# Fitting a nanobody to a CdvA-like coiled coil

How does a binder grip a helical surface where acidic, basic and hydrophobic side chains lie close together? That is the problem posed by this site on a CdvA-like coiled-coil domain-containing protein from the TACK group. All structures and binding outcomes here are computed predictions, not experimental findings.

Target sequence: MSVLNKIKSFFTKLFGTKQSAVGTVVEEKKEMHPLEVKMRELLKEKEIIRAEIENLEKLYDSGSITAMEHDKLMREKINKILEINREIAEIKRQLATEGILV

Starting nanobody: QVKLEESGGGLVQAGGSLRLSCAASGRTFSSYRMGWFRQTPGKERELVAAISRSGRGTHYADSVKGRFTISRDNAKSTVYLQMNSLKPEDTAVYYCAAGEFILDEAYWGPGTQVTVSS

In silico complex, binder last:
Amino acid sequence: MSVLNKIKSFFTKLFGTKQSAVGTVVEEKKEMHPLEVKMRELLKEKEIIRAEIENLEKLYDSGSITAMEHDKLMREKINKILEINREIAEIKRQLATEGILV
Amino acid sequence: QVKLEESGGGLVQAGGSLRLSCAASGRTFSSYRMGWFRQTPGKERELVAAISRSGRGTHYADSVKGRFTISRDNAKSTVYLQMNSLKPEDTAVYYCAAGEFILDEAYWGPGTQVTVSS
């Protein structure tokens, strides 16, 4: 793998993300590190699970599900959030090693 | 907007019992989910038990299920952790926590030490 190809690709991406309008301000699109994209996806998944937990509690409070059903479903959702939190923590450590603040 | 203070920790022999209390002050206590967490030196804080705003929904870590009971009294703004059949492995600092969403607690107590001797 050529070092020169990495350099050319870097400059091509820099220039390819800029647009010029007729004599006006150039808007730059923020480039996302792949791990930052992954972390954003994980945060969205966590928010979905939190909404599911709120609905689960409403169902239980209304008597629509049993205590056994509540315990099973709550355990599954809590374990998923814990897993997501571990993945996010690892991503943050990796990004910090690369000097990227998140 | 809520302040939490734990009590009831101490030294107890294996097989014994302790009851932890967490007094809350500030905004409406019933607006928050509550949880108990524990931490040993060199390890991450772990969820022990959680309770819904109404007090009806509960959750327990596998390691404590059947031995520990979480409850809350919204009129007294207090959450409890009844710990029975204590094991040396339960030795930790126990924290009370509150938040709008589970595992995203915004408010924490200073912690209370529980030491279980064999």

Numbering is sequential along each chain, not by an antibody scheme. Each round mutates the running best and is compared with it.

## Round 1: Y32L, R33Y, E100R

Suppose we introduce Y32L, R33Y and E100R. What happens to binding?

Prediction: Binding decreases, so the starting design stays. In CDR1, Arg33 forms salt bridges with target Glu54 and Glu57, whereas tyrosine only rests against Glu57. Binder positions 32 and 100 make little or no contact either way. The lost charge pairs are a plausible cause, though not isolated here.

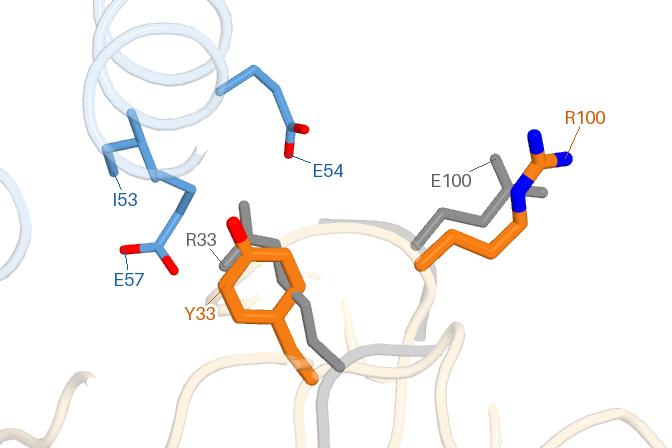
R33Y and E100R, with old side chains gray, new ones orange, and target Ile53, Glu54 and Glu57 blue. Throughout, dashed lines are the polar contacts of just the one model drawn; a bond that most other predictions lack is treated as absent in the text.

## Round 2: Y32L, E105D

Do Y32L and E105D give the target a stronger partner?

Prediction: Yes, a stronger one, and both mutations carry forward. Neither position, in CDR1 and CDR3 respectively, steadily touches the target before or after. Elsewhere, binder Ser52 and Asp104 gain packing while Lys65 loses a salt bridge, leaving the improvement without a clear explanation.

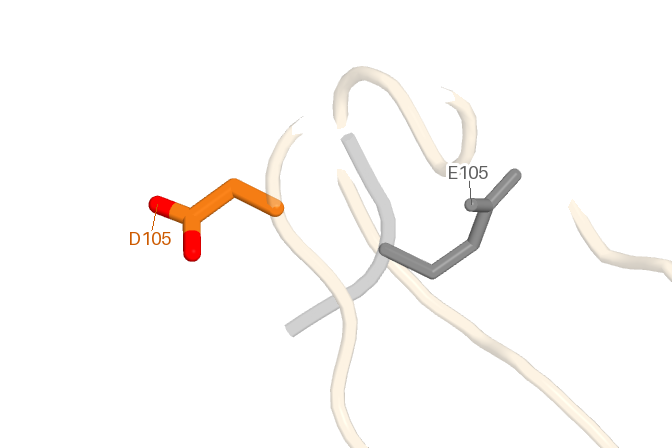
E105D, with no target residue near enough to draw.

## Round 3: F101Y

Is F101Y worth making?

Prediction: Probably not; binding falls sharply. In CDR3, Phe101 lies against target Arg50, Ile53 and Ile81, but tyrosine keeps only Arg50. Its added hydroxyl may be poorly accommodated beside the two hydrophobic isoleucines.

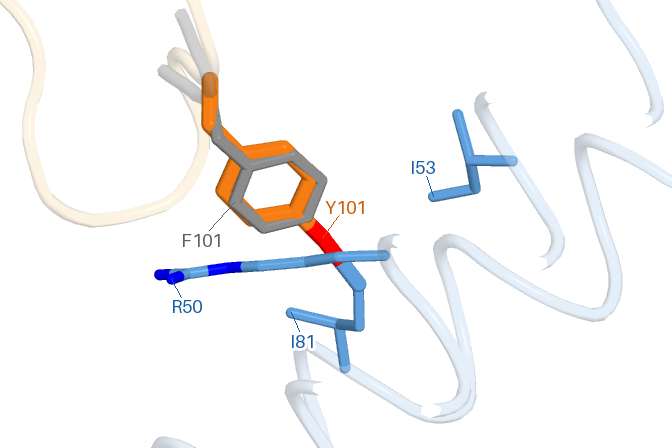
F101Y beside target Arg50, Ile53 and Ile81.

## Round 4: R33N, S54I, R56K

What happens when R33N, S54I and R56K arrive together?

Prediction: Binding decreases greatly. Binder Asn33 loses the salt bridges to target Glu54 and Glu57. In CDR2, Ile54 gives up a hydrogen bond to target Asp61, and Lys56, though positive, fails to keep arginine's bridge to it. Any of these losses could contribute.

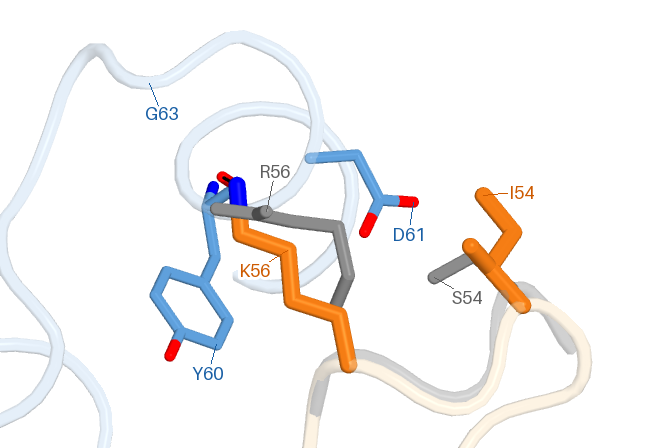
R56K and S54I near target Tyr60 and Asp61.

## Round 5: F101L

Does F101L make a stronger partner than the running best?

Prediction: No, a much weaker one. The variant cannot be placed reliably, so its contacts are unknown. Leucine is hydrophobic too, which suggests that the ring's size or flatness matters against target Arg50, Ile53 and Ile81.

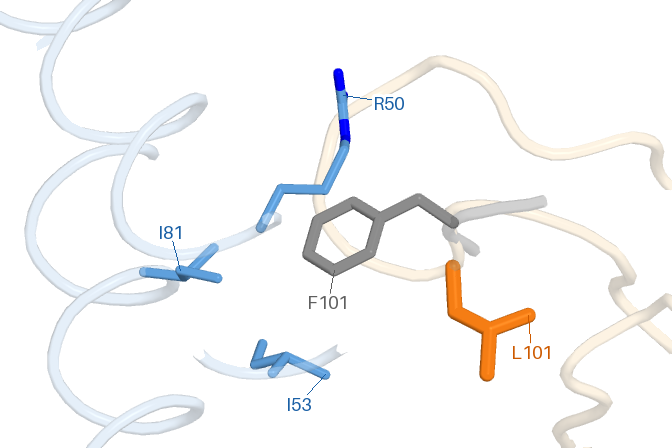
F101L with target Arg50, Ile53 and Ile81.

## Round 6: R53Q, S54D, F101M

Would R53Q, S54D and F101M pay off?

Prediction: Probably not; a steep fall is expected, and the binding geometry is uncertain. The binder gives up Arg53, which bridges to target Glu54 and Glu57, along with its Phe101 ring. An acid also replaces the serine bonded to target Asp61, possibly adding repulsion.

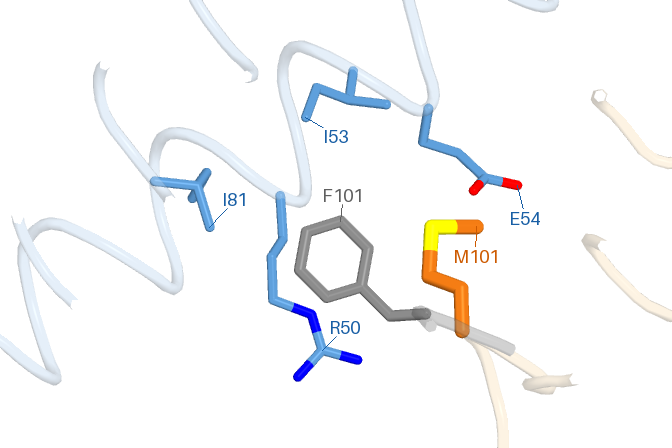
F101M laid onto the earlier design's pose, with target Arg50, Ile53, Glu54 and Ile81.

## Round 7: R56A

What does R56A do to binding?

Prediction: Binding drops sharply. Binder Arg56 pairs with target Asp61, hydrogen-bonds to the backbone of target Tyr60 and packs against both. Alanine only grazes that tyrosine. Binder Ser52 and Ser54 also lose contacts, suggesting that arginine steadies the surrounding loop.

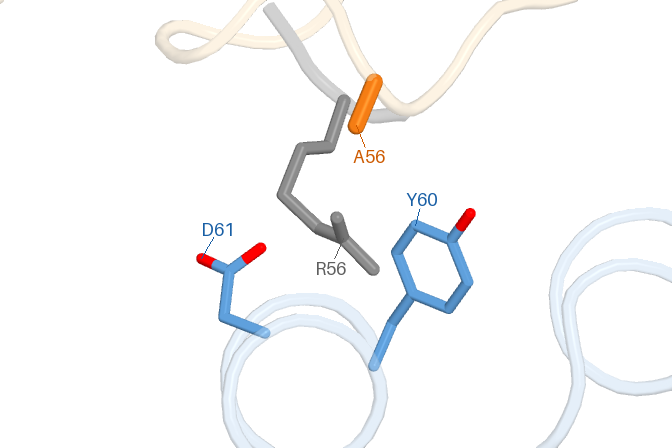
R56A beside target Tyr60 and Asp61.

## Round 8: F101L, L103W, D104T

Do F101L, L103W and D104T yield a stronger partner?

Prediction: No, a far weaker one, with no dependable placement. In the running best's CDR3, Leu103 contacts target Ile78 and Ile81, and Asp104 pairs with target Lys46 and Arg50. Because F101L is very costly alone, we learn little about the other two mutations.

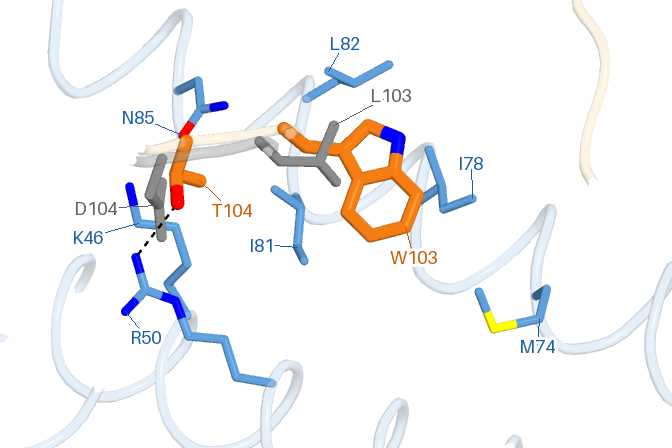
L103W and D104T with target residues including Lys46, Arg50, Ile78 and Ile81.

## Round 9: S52R, R56Y, L103T

Are S52R, R56Y and L103T worthwhile?

Prediction: Probably not; binding falls heavily, and the new contacts cannot be trusted. Arginine might crowd the spot where serine meets target Glu57, tyrosine cannot form a salt bridge with target Asp61, and threonine offers the target's isoleucines less hydrophobic surface.

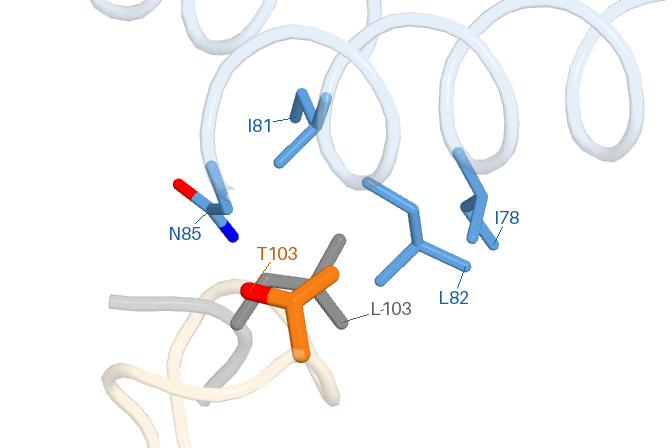
L103T with target Ile78, Ile81, Leu82 and Asn85.

## Round 10: R33Y, L103W

Suppose we introduce R33Y and L103W. How does binding respond?

Prediction: Binding decreases greatly. Binder Tyr33 trades two salt bridges for packing and a hydrogen bond with target Glu57. Binder Trp103 keeps target Ile78 but exchanges Ile81 for Leu82. Losing the positive charge is again a suspect, though the added bulk may also hurt.

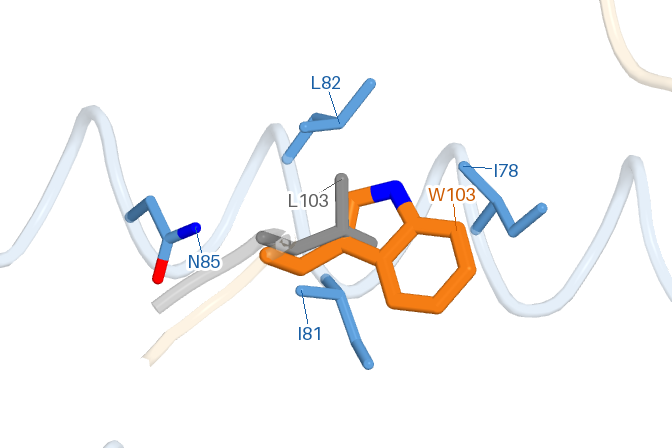
L103W beside target Ile78, Ile81, Leu82 and Asn85.

## Round 11: G57S

Does G57S give the target a stronger partner?

Prediction: Yes, and G57S joins the running best. In CDR2, Gly57 only brushes target Tyr60 and His70. Serine sits against target Glu57 and hydrogen-bonds to His70, so a small polar group appears to suit this space.

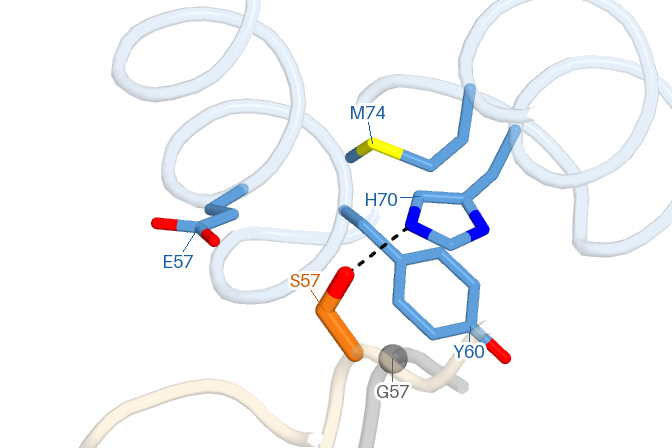
G57S among target Glu57, Tyr60, His70 and Met74.

## Round 12: S30G, F101W, A106P

Are S30G, F101W and A106P worth making?

Prediction: Probably, yes. Binding improves, and all three carry forward. Binder Trp101 keeps target Arg50 and Ile53 but loses Ile81, while binder Leu103 and Asp104 gain packing with target Leu82 and Arg50, respectively. Binder positions 30 and 106 make no lasting contact before or after, yet could reshape their loops, so tryptophan cannot take sole credit.

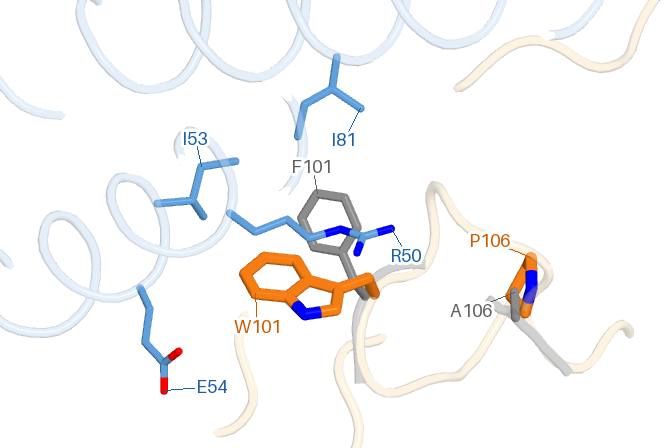
F101W and A106P with target Arg50, Ile53, Glu54 and Ile81.

## Round 13: D104G

What happens to binding with D104G?

Prediction: Binding decreases. Binder Asp104 forms salt bridges with target Lys46 and Arg50, whereas glycine scarcely reaches Lys46. This basic patch seems to reward a negative partner.

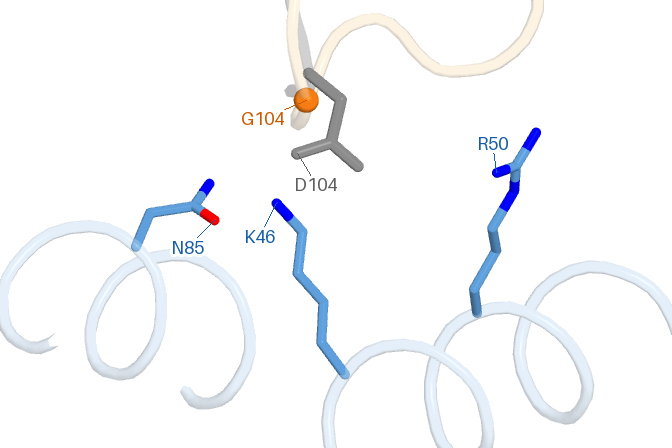
D104G near target Lys46, Arg50 and Asn85.

## Round 14: R33E

Would R33E make the nanobody a stronger partner?

Prediction: No, a much weaker one. Binder Arg33 pairs with target Glu57; glutamate holds no steady contact, and the nanobody shifts. Reversing the charge probably turns attraction into repulsion.

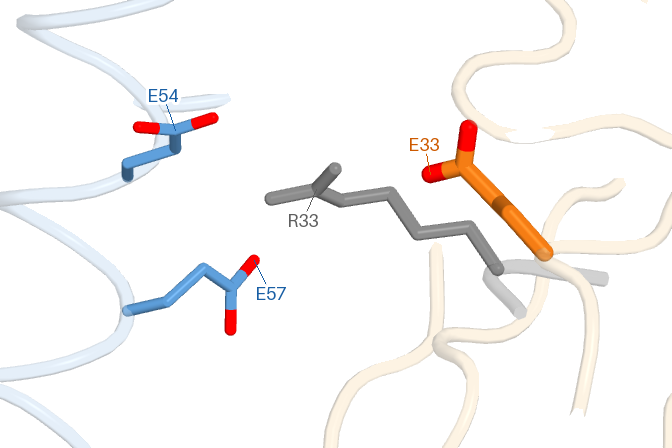
R33E with target Glu54 and Glu57.

## Round 15: S54N

Is there anything to gain from S54N?

Prediction: Not for binding; essentially no change is expected, and binder Ser54 stays. Serine and asparagine both hydrogen-bond to target Asp61, which may explain the tie.

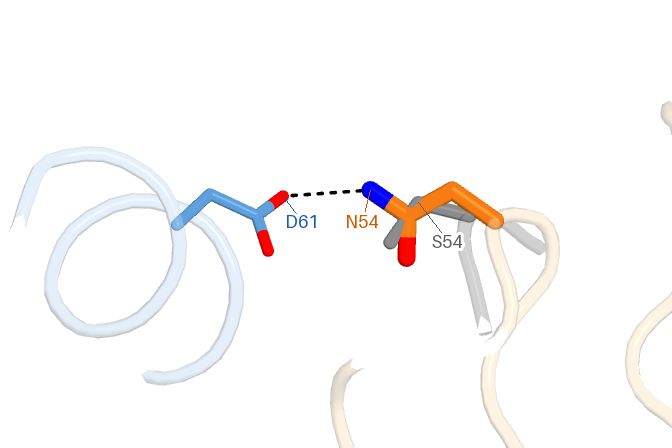
S54N beside target Asp61.

## Round 16: S57F

If we introduce S57F, which way does binding go?

Prediction: Binding decreases. Phenylalanine gives up serine's contacts with target Glu57 and His70 and lies against Met74, Ile78 and their neighbours instead. The nanobody moves, and its Ser54 loses the bond to target Asp61. The new packing apparently fails to repay these losses.

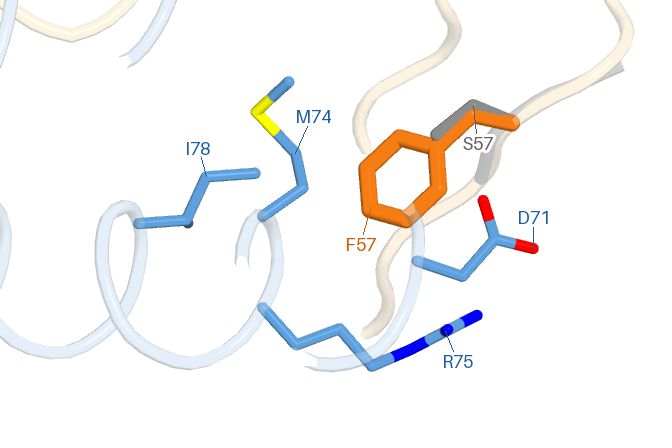
S57F with target Asp71, Met74, Arg75 and Ile78, the old binder laid onto the new pose.

## Round 17: S57F, T58N, W101D

Do S57F, T58N and W101D together make a stronger partner?

Prediction: No, a far weaker one. With Phe57, the binder again shifts. Its position 58, previously barely in contact, gains a backbone hydrogen bond to target Arg75. Binder Asp101 pairs with target Arg50 but loses tryptophan's contact with Ile53, so removing the ring plausibly adds to the cost of S57F.

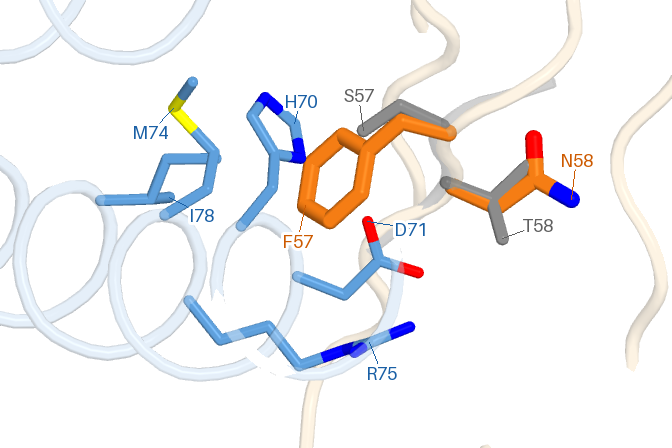
S57F and T58N with target His70, Met74, Arg75 and Ile78, the old binder laid onto the new pose.

## Round 18: R56H, S57A

Would R56H and S57A be worth it?

Prediction: Probably not; binding falls steeply. Histidine loses arginine's salt bridge to target Asp61, and alanine lacks the hydroxyl to bond with target His70. Both make only glancing contact, and their individual costs cannot be separated.

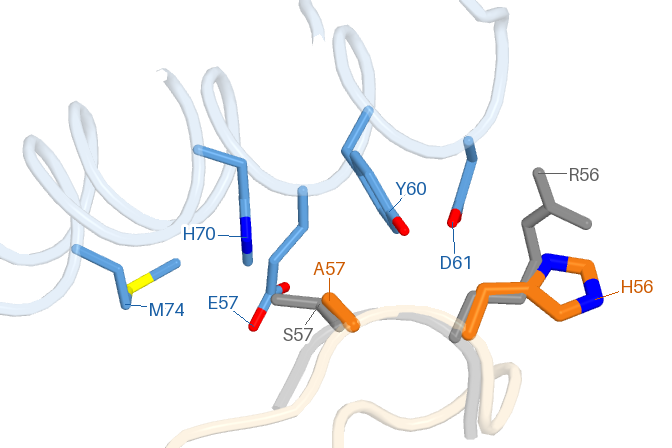
S57A and R56H near target Glu57, Tyr60, Asp61 and His70.

## The resulting design

The overall best comes from round 12 and carries S30G, Y32L, G57S, F101W, E105D and A106P. It is predicted to bind far better than the start, with a confidently modelled interface.

Final sequence: QVKLEESGGGLVQAGGSLRLSCAASGRTFGSLRMGWFRQTPGKERELVAAISRSGRSTHYADSVKGRFTISRDNAKSTVYLQMNSLKPEDTAVYYCAAGEWILDDPYWGPGTQVTVSS

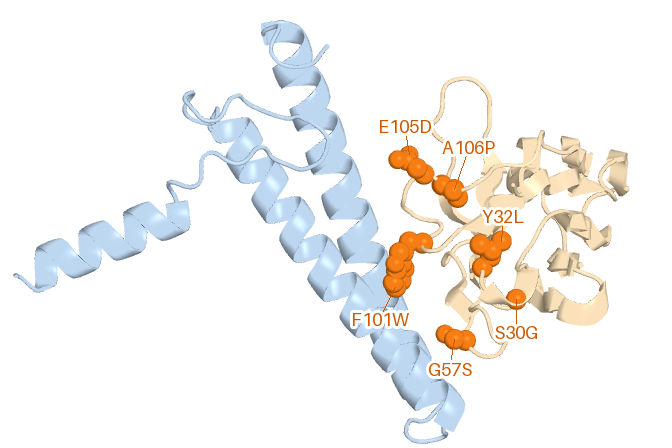
The final complex, with the target pale blue, the binder pale orange and side chains that differ from the start as orange spheres.

## What does this target want from a binder?

The predictions favor charges matched patch by patch: binder Arg33 facing target Glu57, binder Arg56 facing target Asp61, and binder Asp104 facing target Lys46 and Arg50. In CDR2 they favor small hydrogen-bonding side chains, serine at 57 and either serine or asparagine at 54.

At binder position 101, they favor phenylalanine or tryptophan against target Arg50 and Ile53. Binder Leu103 covers target Ile81 and Leu82, although its replacements appear only alongside other mutations, so its importance is less certain.

They disfavor losing either of those arginines or the acid at 104, placing tyrosine or leucine at 101, and putting a bulky ring at 57.